Student: The target is a DUF6916 domain-containing protein from Roseovarius: MKLTAALFEPHVGEDIIVHLDDGTPFPLKLENVNRATGPTAQGPDTDAADCTVFSLGLAGPPQPVIKALTYPMTLPGHDPIHLFISPHAQDDDATYYNIAVT

The starting nanobody is: QVQLVESGGGLVQAGGSLRLSCGASGTTYIFDRMGWYRQASGKQRELVASIVSNGATDYADSVKGRFTISRDNAKNTVYLQMNSLKPEDTAVYYCKAHYYLYNGVDIYWGQGTQVTVSS

The two are predicted to dock like this:
Amino acid sequence: MKLTAALFEPHVGEDIIVHLDDGTPFPLKLENVNRATGPTAQGPDTDAADCTVFSLGLAGPPQPVIKALTYPMTLPGHDPIHLFISPHAQDDDATYYNIAVT
Amino acid sequence: QVQLVESGGGLVQAGGSLRLSCGASGTTYIFDRMGWYRQASGKQRELVASIVSNGATDYADSVKGRFTISRDNAKNTVYLQMNSLKPEDTAVYYCKAHYYLYNGVDIYWGQGTQVTVSS
């Protein structure tokens, strides 16, 4: 199935479950869906709703920090998908992650 | 240069109320999440409340029912209404906000405002 930004946008504020290598569920809060940059990516029509180039911004606890890898992930109400995730920033309160979809 | 500036702190008696404000300048981006954190003397900083751009909120258990977070996206401003204040709420309150870039995140903190609740 081709992933689109519109698949994730209704779930901003909800958890995406990352399934770690040992099977441990690791919830991350979906905070942002960033559509591809540029003037053509901003259209509000039906074709813009099928945007397939985007990134996700997620936050988790400050520790543990999960490694940059591809993991199975569960979006609420959907079958598991495999996405590459990487930590991009950390402060005392959270580790912030990025998933880029191309 | 992005700056977060808190206001509304001060001294108040137990049972009283304060309203904190935090205004953002130096950016045209709408923050994905804005929030309030507090640090009492000798304690670790803790989340008090946060709010995402779509209005969804999260509160520490210790403030639920007493504190209300809100935001004005047009002004890029977040507020904390603090009612039924207790001496345990005494702390420096920090505004925090972040937004995600396509391939990164920018995180900003204010300098803090003192809230002192006397018994």
């Amino acid at each position: 199935m081709k992933l689109t930004a519109a698949l994730f946008e209704p779930h901003v504020g909800e958890d995406i479950i990352v399934h770690l290598d040992d099977g441990t569920p690791f919830p991350l809060k979906l905070e942002n869906v960033n559509r591809a940059t540029g003037p053509t990516a901003q259209g509000p029509d039906t074709d813009a709703a099928d945007c397939t180039v985007f990134s996700l911004g997620l936050a988790g606890p400050p520790q543990p920090v999960i490694k940059a890898l591809t993991y199975p992930m569960t979006l609420p109400g959907h079958d598991p998908i495999h996405l590459f995730i990487s930590p991009h920033a950390q402060d005392d309160d959270a580790t912030y992650y990025n998933i880029a979809v191309t | 240069q992005v700056q977060l500036v808190e206001s509304g702190g001060g001294l108040v008696q137990a049972g009283g109320s304060l309203r904190l404000s935090c205004g953002a300048s130096g950016t045209t981006y709408i923050f994905d999440r804005m929030g309030w954190y507090r640090q009492a003397s000798g304690k670790q900083r803790e989340l008090v409340a946060s709010i995402v751009s779509n209005g969804a909120t999260d509160y520490a258990d210790s403030v639920k029912g007493r504190f209300t977070i809100s935001r004005d996206n047009a002004k890029n401003t977040v507020y904390l209404q603090m009612n039924s204040l207790k001496p345990e709420d005494t702390a420096v309150y920090y505004c925090k906000a972040h937004y995600y870039l396509y391939n990164g995140v920018d995180i900003y903190w204010g300098q803090g405002t003192q809230v002192t609740v006397s018994s």

Tutor: All structures and binding outcomes here are computational predictions, not assay results.

Student: What does the mutation I107E do?

Tutor: It is predicted to destabilize the complex greatly. Ile107, in the binder's CDR3 loop, rests against target Tyr96, while the glutamate candidate has no reliable docking position. Burying a charge beside that ring is probably costly.

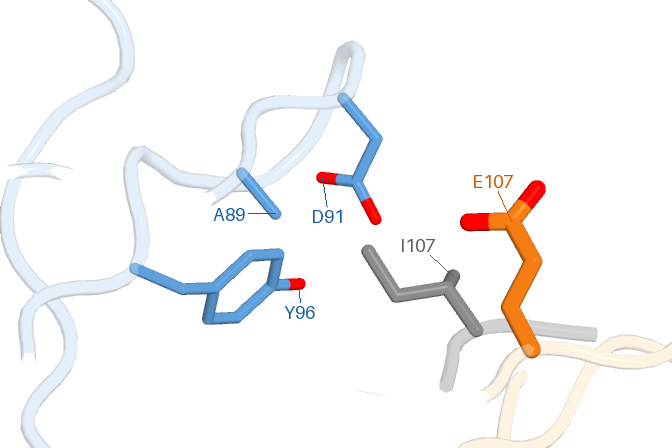
I107E near target Ala89, Asp91 and Tyr96, with the old side chain gray, the new orange and the target blue. Throughout, dashed lines are the polar contacts of just the one model drawn; the description keeps to bonds found in a majority of the models.

Student: And Y102F, also in CDR3?

Tutor: Predicted binding is essentially unchanged, so the starting design remains the current lead. Either ring lies against target Ala36, Phe54 and Ser55, with backbone hydrogen bonds to Ser55 and Asn98. The hydroxyl appears dispensable.

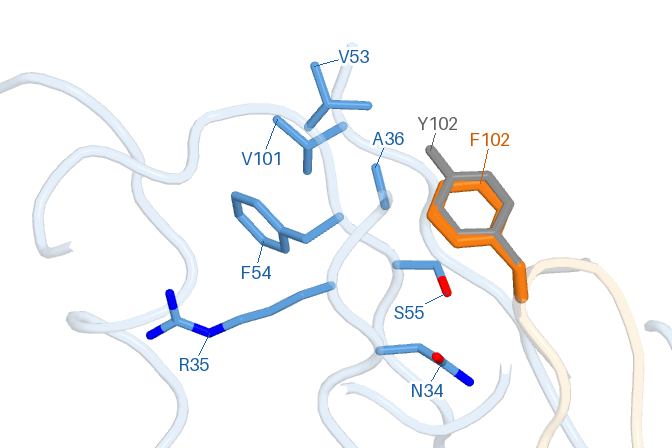
Y102F beside target Ala36, Phe54 and Ser55.

Student: What about D58E+Y102S+N103D?

Tutor: This is a better predicted binder and becomes the current lead. Binder Ser102 gives up the ring's contacts, Asp103 only grazes target His88, and CDR2 position 58 has no lasting contact before or after. Elsewhere, binder Asn54, Tyr100 and Ile107 gain packing against target Val12, Leu58 and Asp91, respectively. The interface may settle differently, but no single mutation can be credited.

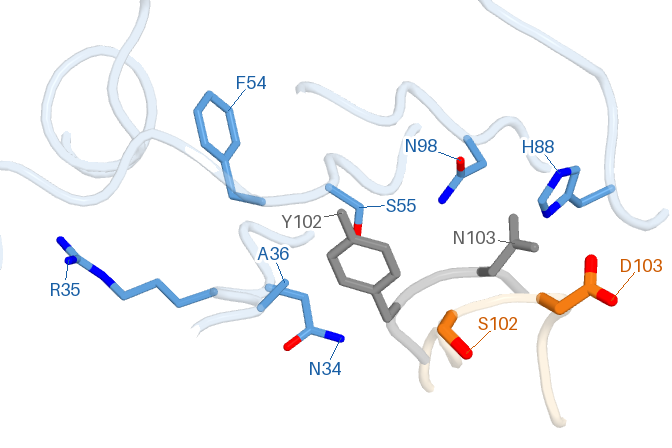
Y102S+N103D near target Phe54, His88 and Asn98.

Student: How does D32E fare, in CDR1?

Tutor: It is expected to hurt badly. Binder Asp32 touches and hydrogen-bonds to target Asn32, whereas glutamate yields no dependable complex. The charge is the same, so the extra length is the likely problem.

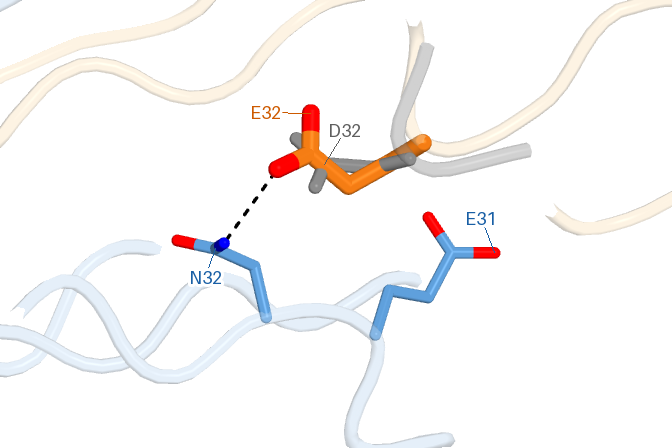
D32E beside target Glu31 and Asn32.

Student: And D32R+V105D+I107F?

Tutor: This candidate is expected to be a much weaker binder, and its placement is uncertain. It replaces the partner of target Asn32 and both aliphatic CDR3 residues touching target Tyr96. Added bulk or misplaced charge could be responsible.

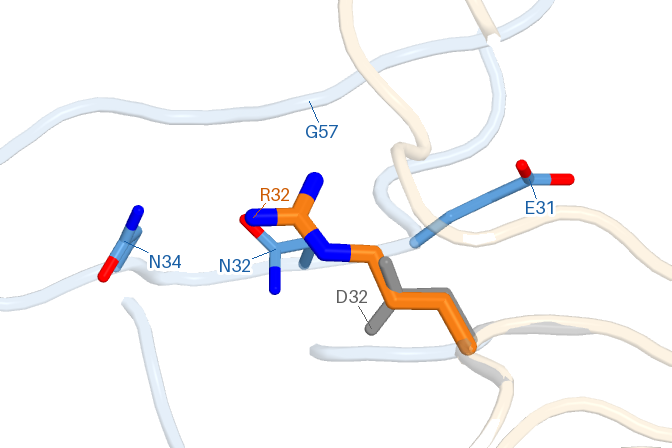
D32R overlaid on the earlier pose, near target Glu31 and Asn32.

Student: What happens with Y100H+G104P+V105A?

Tutor: These CDR3 mutations are predicted to destabilize the complex severely, leaving no trustworthy arrangement. In the current lead, Tyr100 contacts target Glu31, Asn32, Gly57, Leu58 and Tyr96, hydrogen-bonding to Glu31 and the Leu58 backbone. Histidine may not reach as far, though proline could also distort the loop and alanine offers less packing surface.

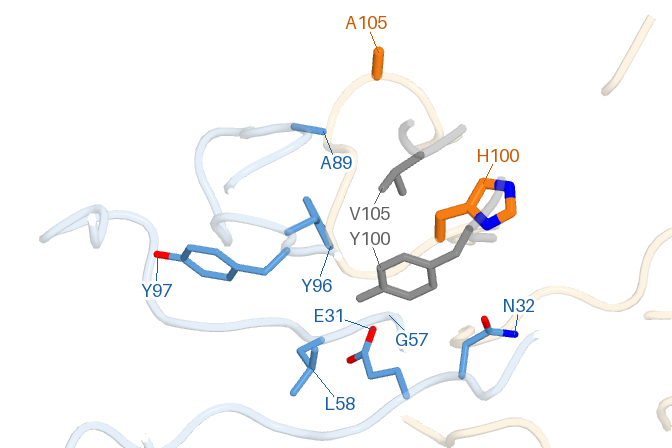
Y100H+V105A overlaid on the earlier pose, near target Glu31, Leu58 and Tyr96.

Student: How about R33K+Y100A?

Tutor: It is a far poorer predicted binder, with no clear binding mode. Arg33 in CDR1 forms a salt bridge with target Glu31 in the current lead. Lysine keeps the charge but changes its geometry, while alanine removes the binder's Tyr100 ring. Either could matter.

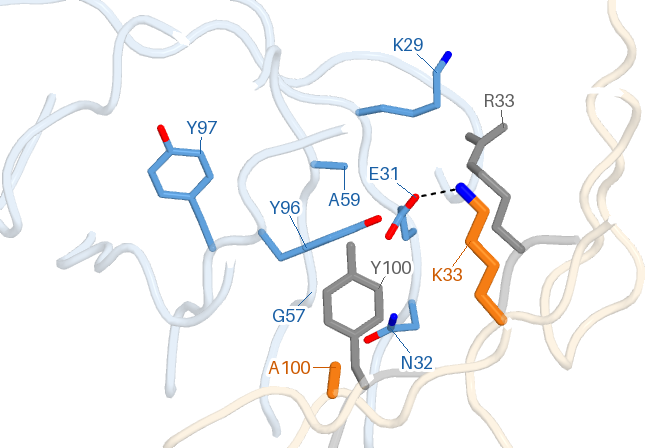
R33K+Y100A near target Glu31, Asn32 and Tyr96.

Student: What comes of D32A+V105F?

Tutor: The pair is expected to hurt. Binder Ala32 loses the hydrogen bond to target Asn32, while Phe105 meets target Ala89 and Tyr96 just as valine does. Binder Arg33 also approaches target Lys29, a possible repulsion. New packing against target Pro39 apparently fails to compensate.

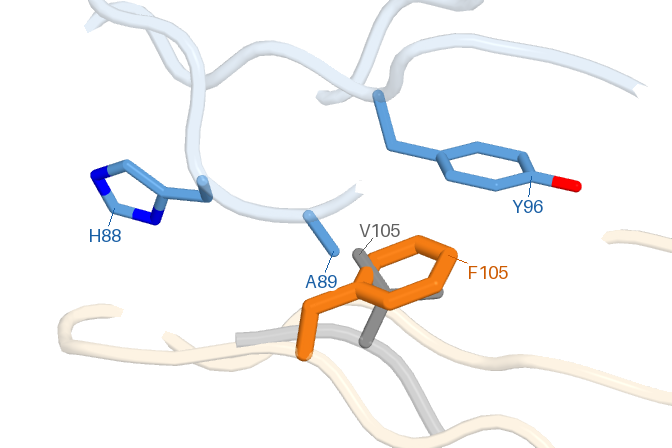
V105F beside target His88, Ala89 and Tyr96.

Student: And N54L+H98L+V105I?

Tutor: A much weaker binder is expected. The leucine side chains cannot replace the hydrogen bonds from CDR2 Asn54 to the target's Val12 backbone and from CDR3 His98 to target Glu31. Binder Ile105 keeps target Tyr96 but loses Ala89. These losses may add up.

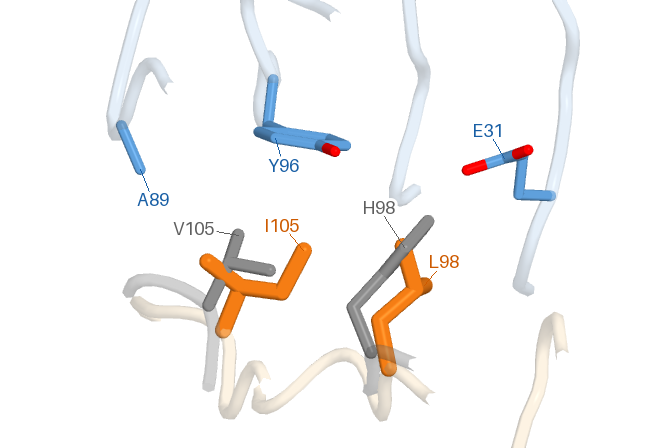
H98L+V105I near target Glu31, Ala89 and Tyr96.

Student: What does Y100K do alone?

Tutor: It is predicted to destabilize the complex sharply, and no convincing pose emerges. Lysine might seem suited to target Glu31, but a flexible chain probably cannot reproduce tyrosine's broad packing and its bond to the target's Leu58 backbone.

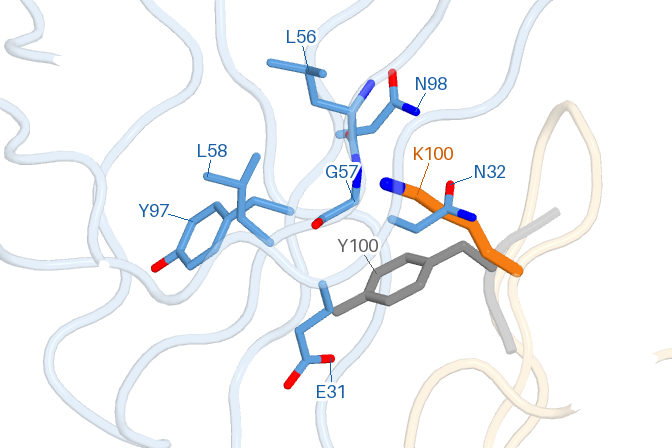
Y100K overlaid on the earlier pose, near target Glu31, Gly57 and Leu58.

Student: And V52S+N54M, in CDR2?

Tutor: This is a poorer predicted binder. Serine loses valine's faint contact with target Val12, Gly13 and Glu31, and methionine drops the hydrogen bond to the Val12 backbone. CDR3 gains backbone bonds to target Ser55 and His88, seemingly too little in exchange.

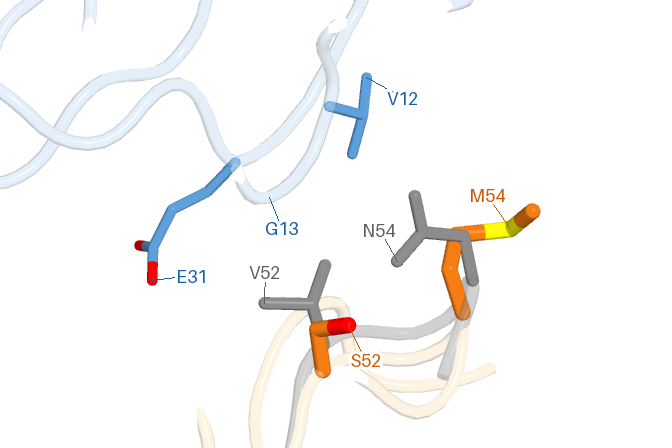
V52S+N54M beside target Val12, Gly13 and Glu31.

Student: How does H98R+L101G+S102F compare?

Tutor: The combination is expected to hurt. Binder Arg98 makes a salt bridge with target Glu31, Gly101 a backbone bond to target Asn34, and Phe102 covers target Ala36, Phe54 and Ser55. However, binder Tyr100 loses target Leu58, and binder Asn54 its packing against target Val12. The contacts alone don't explain the balance.

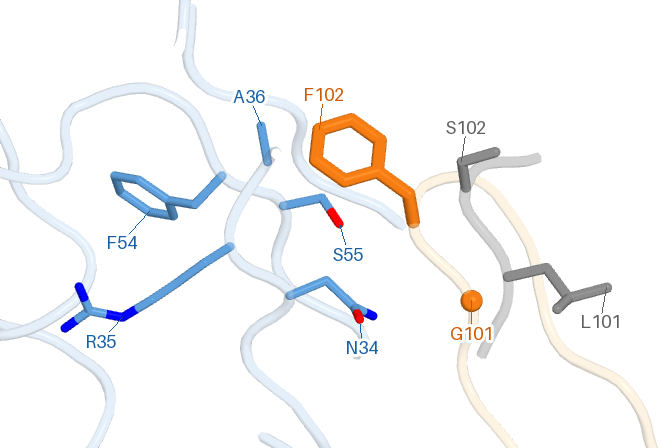
L101G+S102F near target Asn34, Ala36 and Phe54.

Student: What about Y100W?

Tutor: It is expected to be a far weaker binder. Tryptophan keeps tyrosine's packing partners and adds target Tyr97, but loses the hydrogen bond to the target's Leu58 backbone. Binder Asn54 and Ile107 also lose some packing, suggesting that the larger ring shifts the fit.

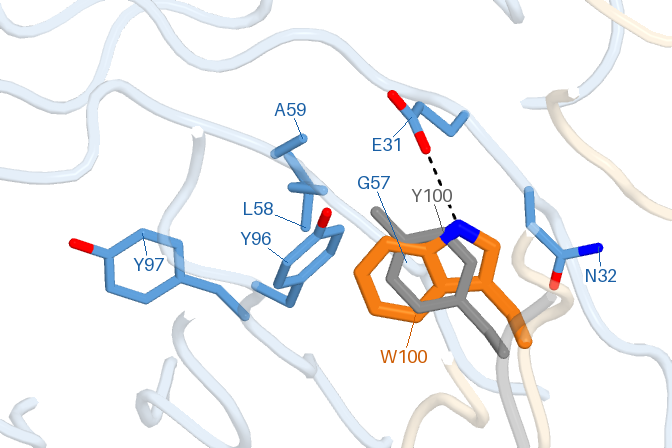
Y100W among target Glu31, Leu58, Tyr96 and Tyr97.

Student: And V52L?

Tutor: This mutation is predicted to stabilize the complex and joins the current lead. Valine only brushes target Glu31, whereas the longer leucine settles against it. Filling that gap apparently outweighs the packing lost by binder Arg33 and Ile107.

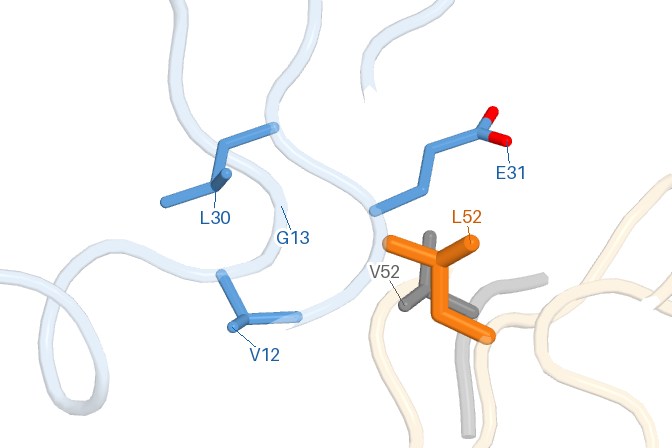
V52L beside target Val12, Gly13 and Glu31.

Student: What follows from D32I+N54Y+S102R?

Tutor: It is a much poorer predicted binder. Binder Ile32 and Tyr54 touch target Asn32 and Val12 but lack the earlier hydrogen bonds, while Arg102 trades target Thr37 for Ala36. Framework Arg45 also loses salt bridges to target Asp92 and Asp93. The missing polar contacts are a plausible cause.

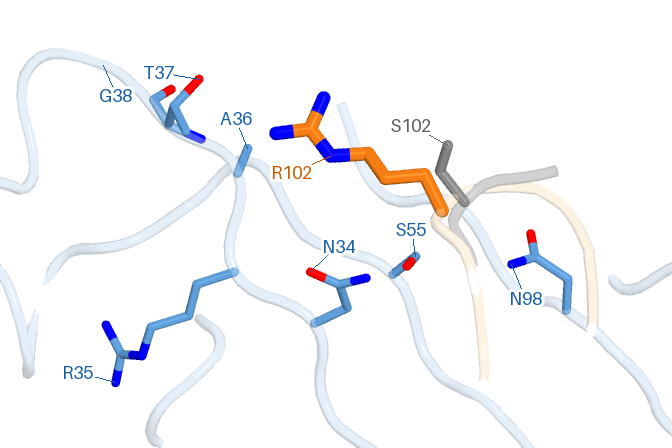
S102R near target Ala36, Thr37 and Asn98.

Student: And D32R+R33I+Y100L?

Tutor: Together they are expected to hurt greatly, and the nanobody cannot be placed reliably. The original side chains all make polar contacts with target Glu31 or Asn32, which the replacements probably cannot reproduce.

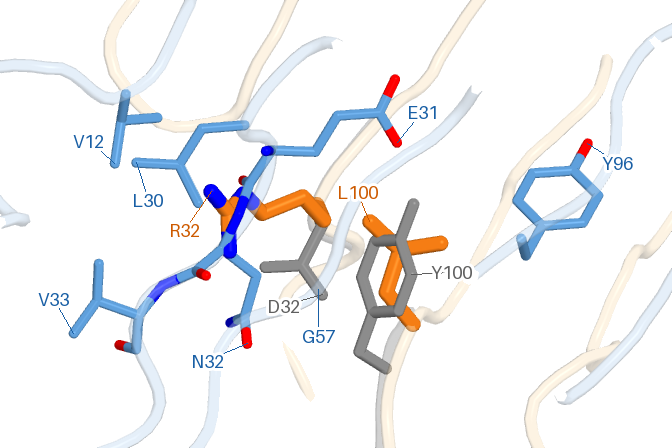
D32R+Y100L overlaid on the earlier pose, near target Glu31, Asn32 and Tyr96.

Student: How does H98V+S102F fare?

Tutor: It is expected to be a stronger binder and becomes the current lead. Binder Val98 gives up the hydrogen bond to target Glu31 but still touches Tyr96. Binder Phe102 spreads over target Asn34, Ala36, Phe54 and Ser55, replacing serine's contact with Thr37. Target Asp93 gains bonds from binder Arg33 and Tyr37 but loses Arg45, and binder Tyr100 loses its bond to target Leu58. Since S102F also appears in a poorer candidate, context seems to matter.

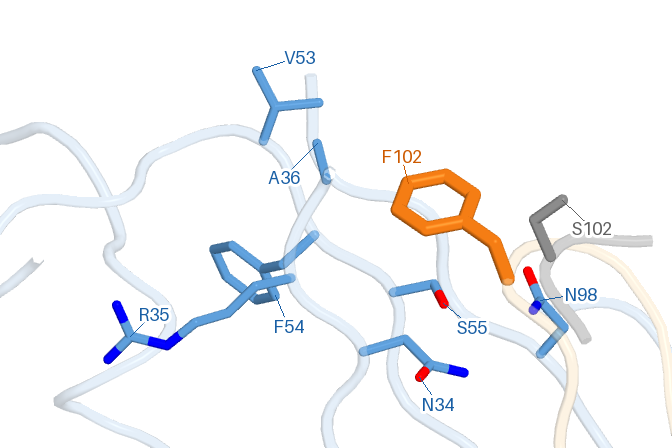
S102F beside target Asn34, Ala36, Phe54 and Ser55.

Student: What does L52V do now?

Tutor: The reversal is predicted to destabilize the complex, so leucine stays. Valine again scarcely reaches target Glu31, and binder Arg33 shifts its packing from target Tyr96 to Glu31. This supports the value of leucine's reach.

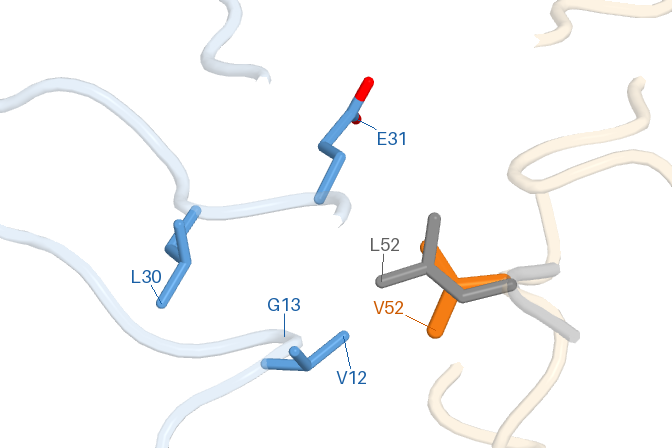
L52V near target Val12, Gly13 and Glu31.

Student: Which design is best overall?

Tutor: The one carrying V52L+D58E+H98V+Y102F+N103D relative to the start. It is a far better predicted binder, with a confidently modelled interface: QVQLVESGGGLVQAGGSLRLSCGASGTTYIFDRMGWYRQASGKQRELVASILSNGATEYADSVKGRFTISRDNAKNTVYLQMNSLKPEDTAVYYCKAVYYLFDGVDIYWGQGTQVTVSS

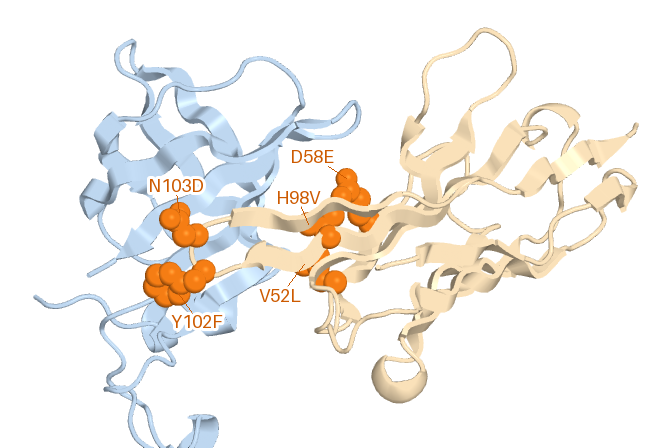
The final complex, with the target pale blue, the binder pale orange and changed side chains as orange spheres.

Student: So what does this target want from a binder?

Tutor: Around target Glu31 and Asn32, the predictions favor tyrosine at binder position 100, a short aspartate at 32, arginine at 33 and leucine at 52, with Asn54 bonding to the target's Val12 backbone. Single mutations support Tyr100, Asp32 and Leu52 most directly.

They also favor aliphatic binder residues at 98, 105 and 107 against target Tyr96. Binder Phe102 covers the patch around target Phe54, although serine is tolerated there. Binder Arg33, Arg45 and Lys96 complement the target's acidic Asp91 to Asp93 stretch, assisted by framework Tyr37 and Trp109, and in the final model binder Glu58 pairs with target Lys29.

The predictions argue against replacing the binder's Tyr100, even with tryptophan, lengthening Asp32 or putting an acid at 107. Less certainly, since those mutations come in combinations, they disfavor trading the hydrogen bonds at 32 and 54 for hydrophobic contact.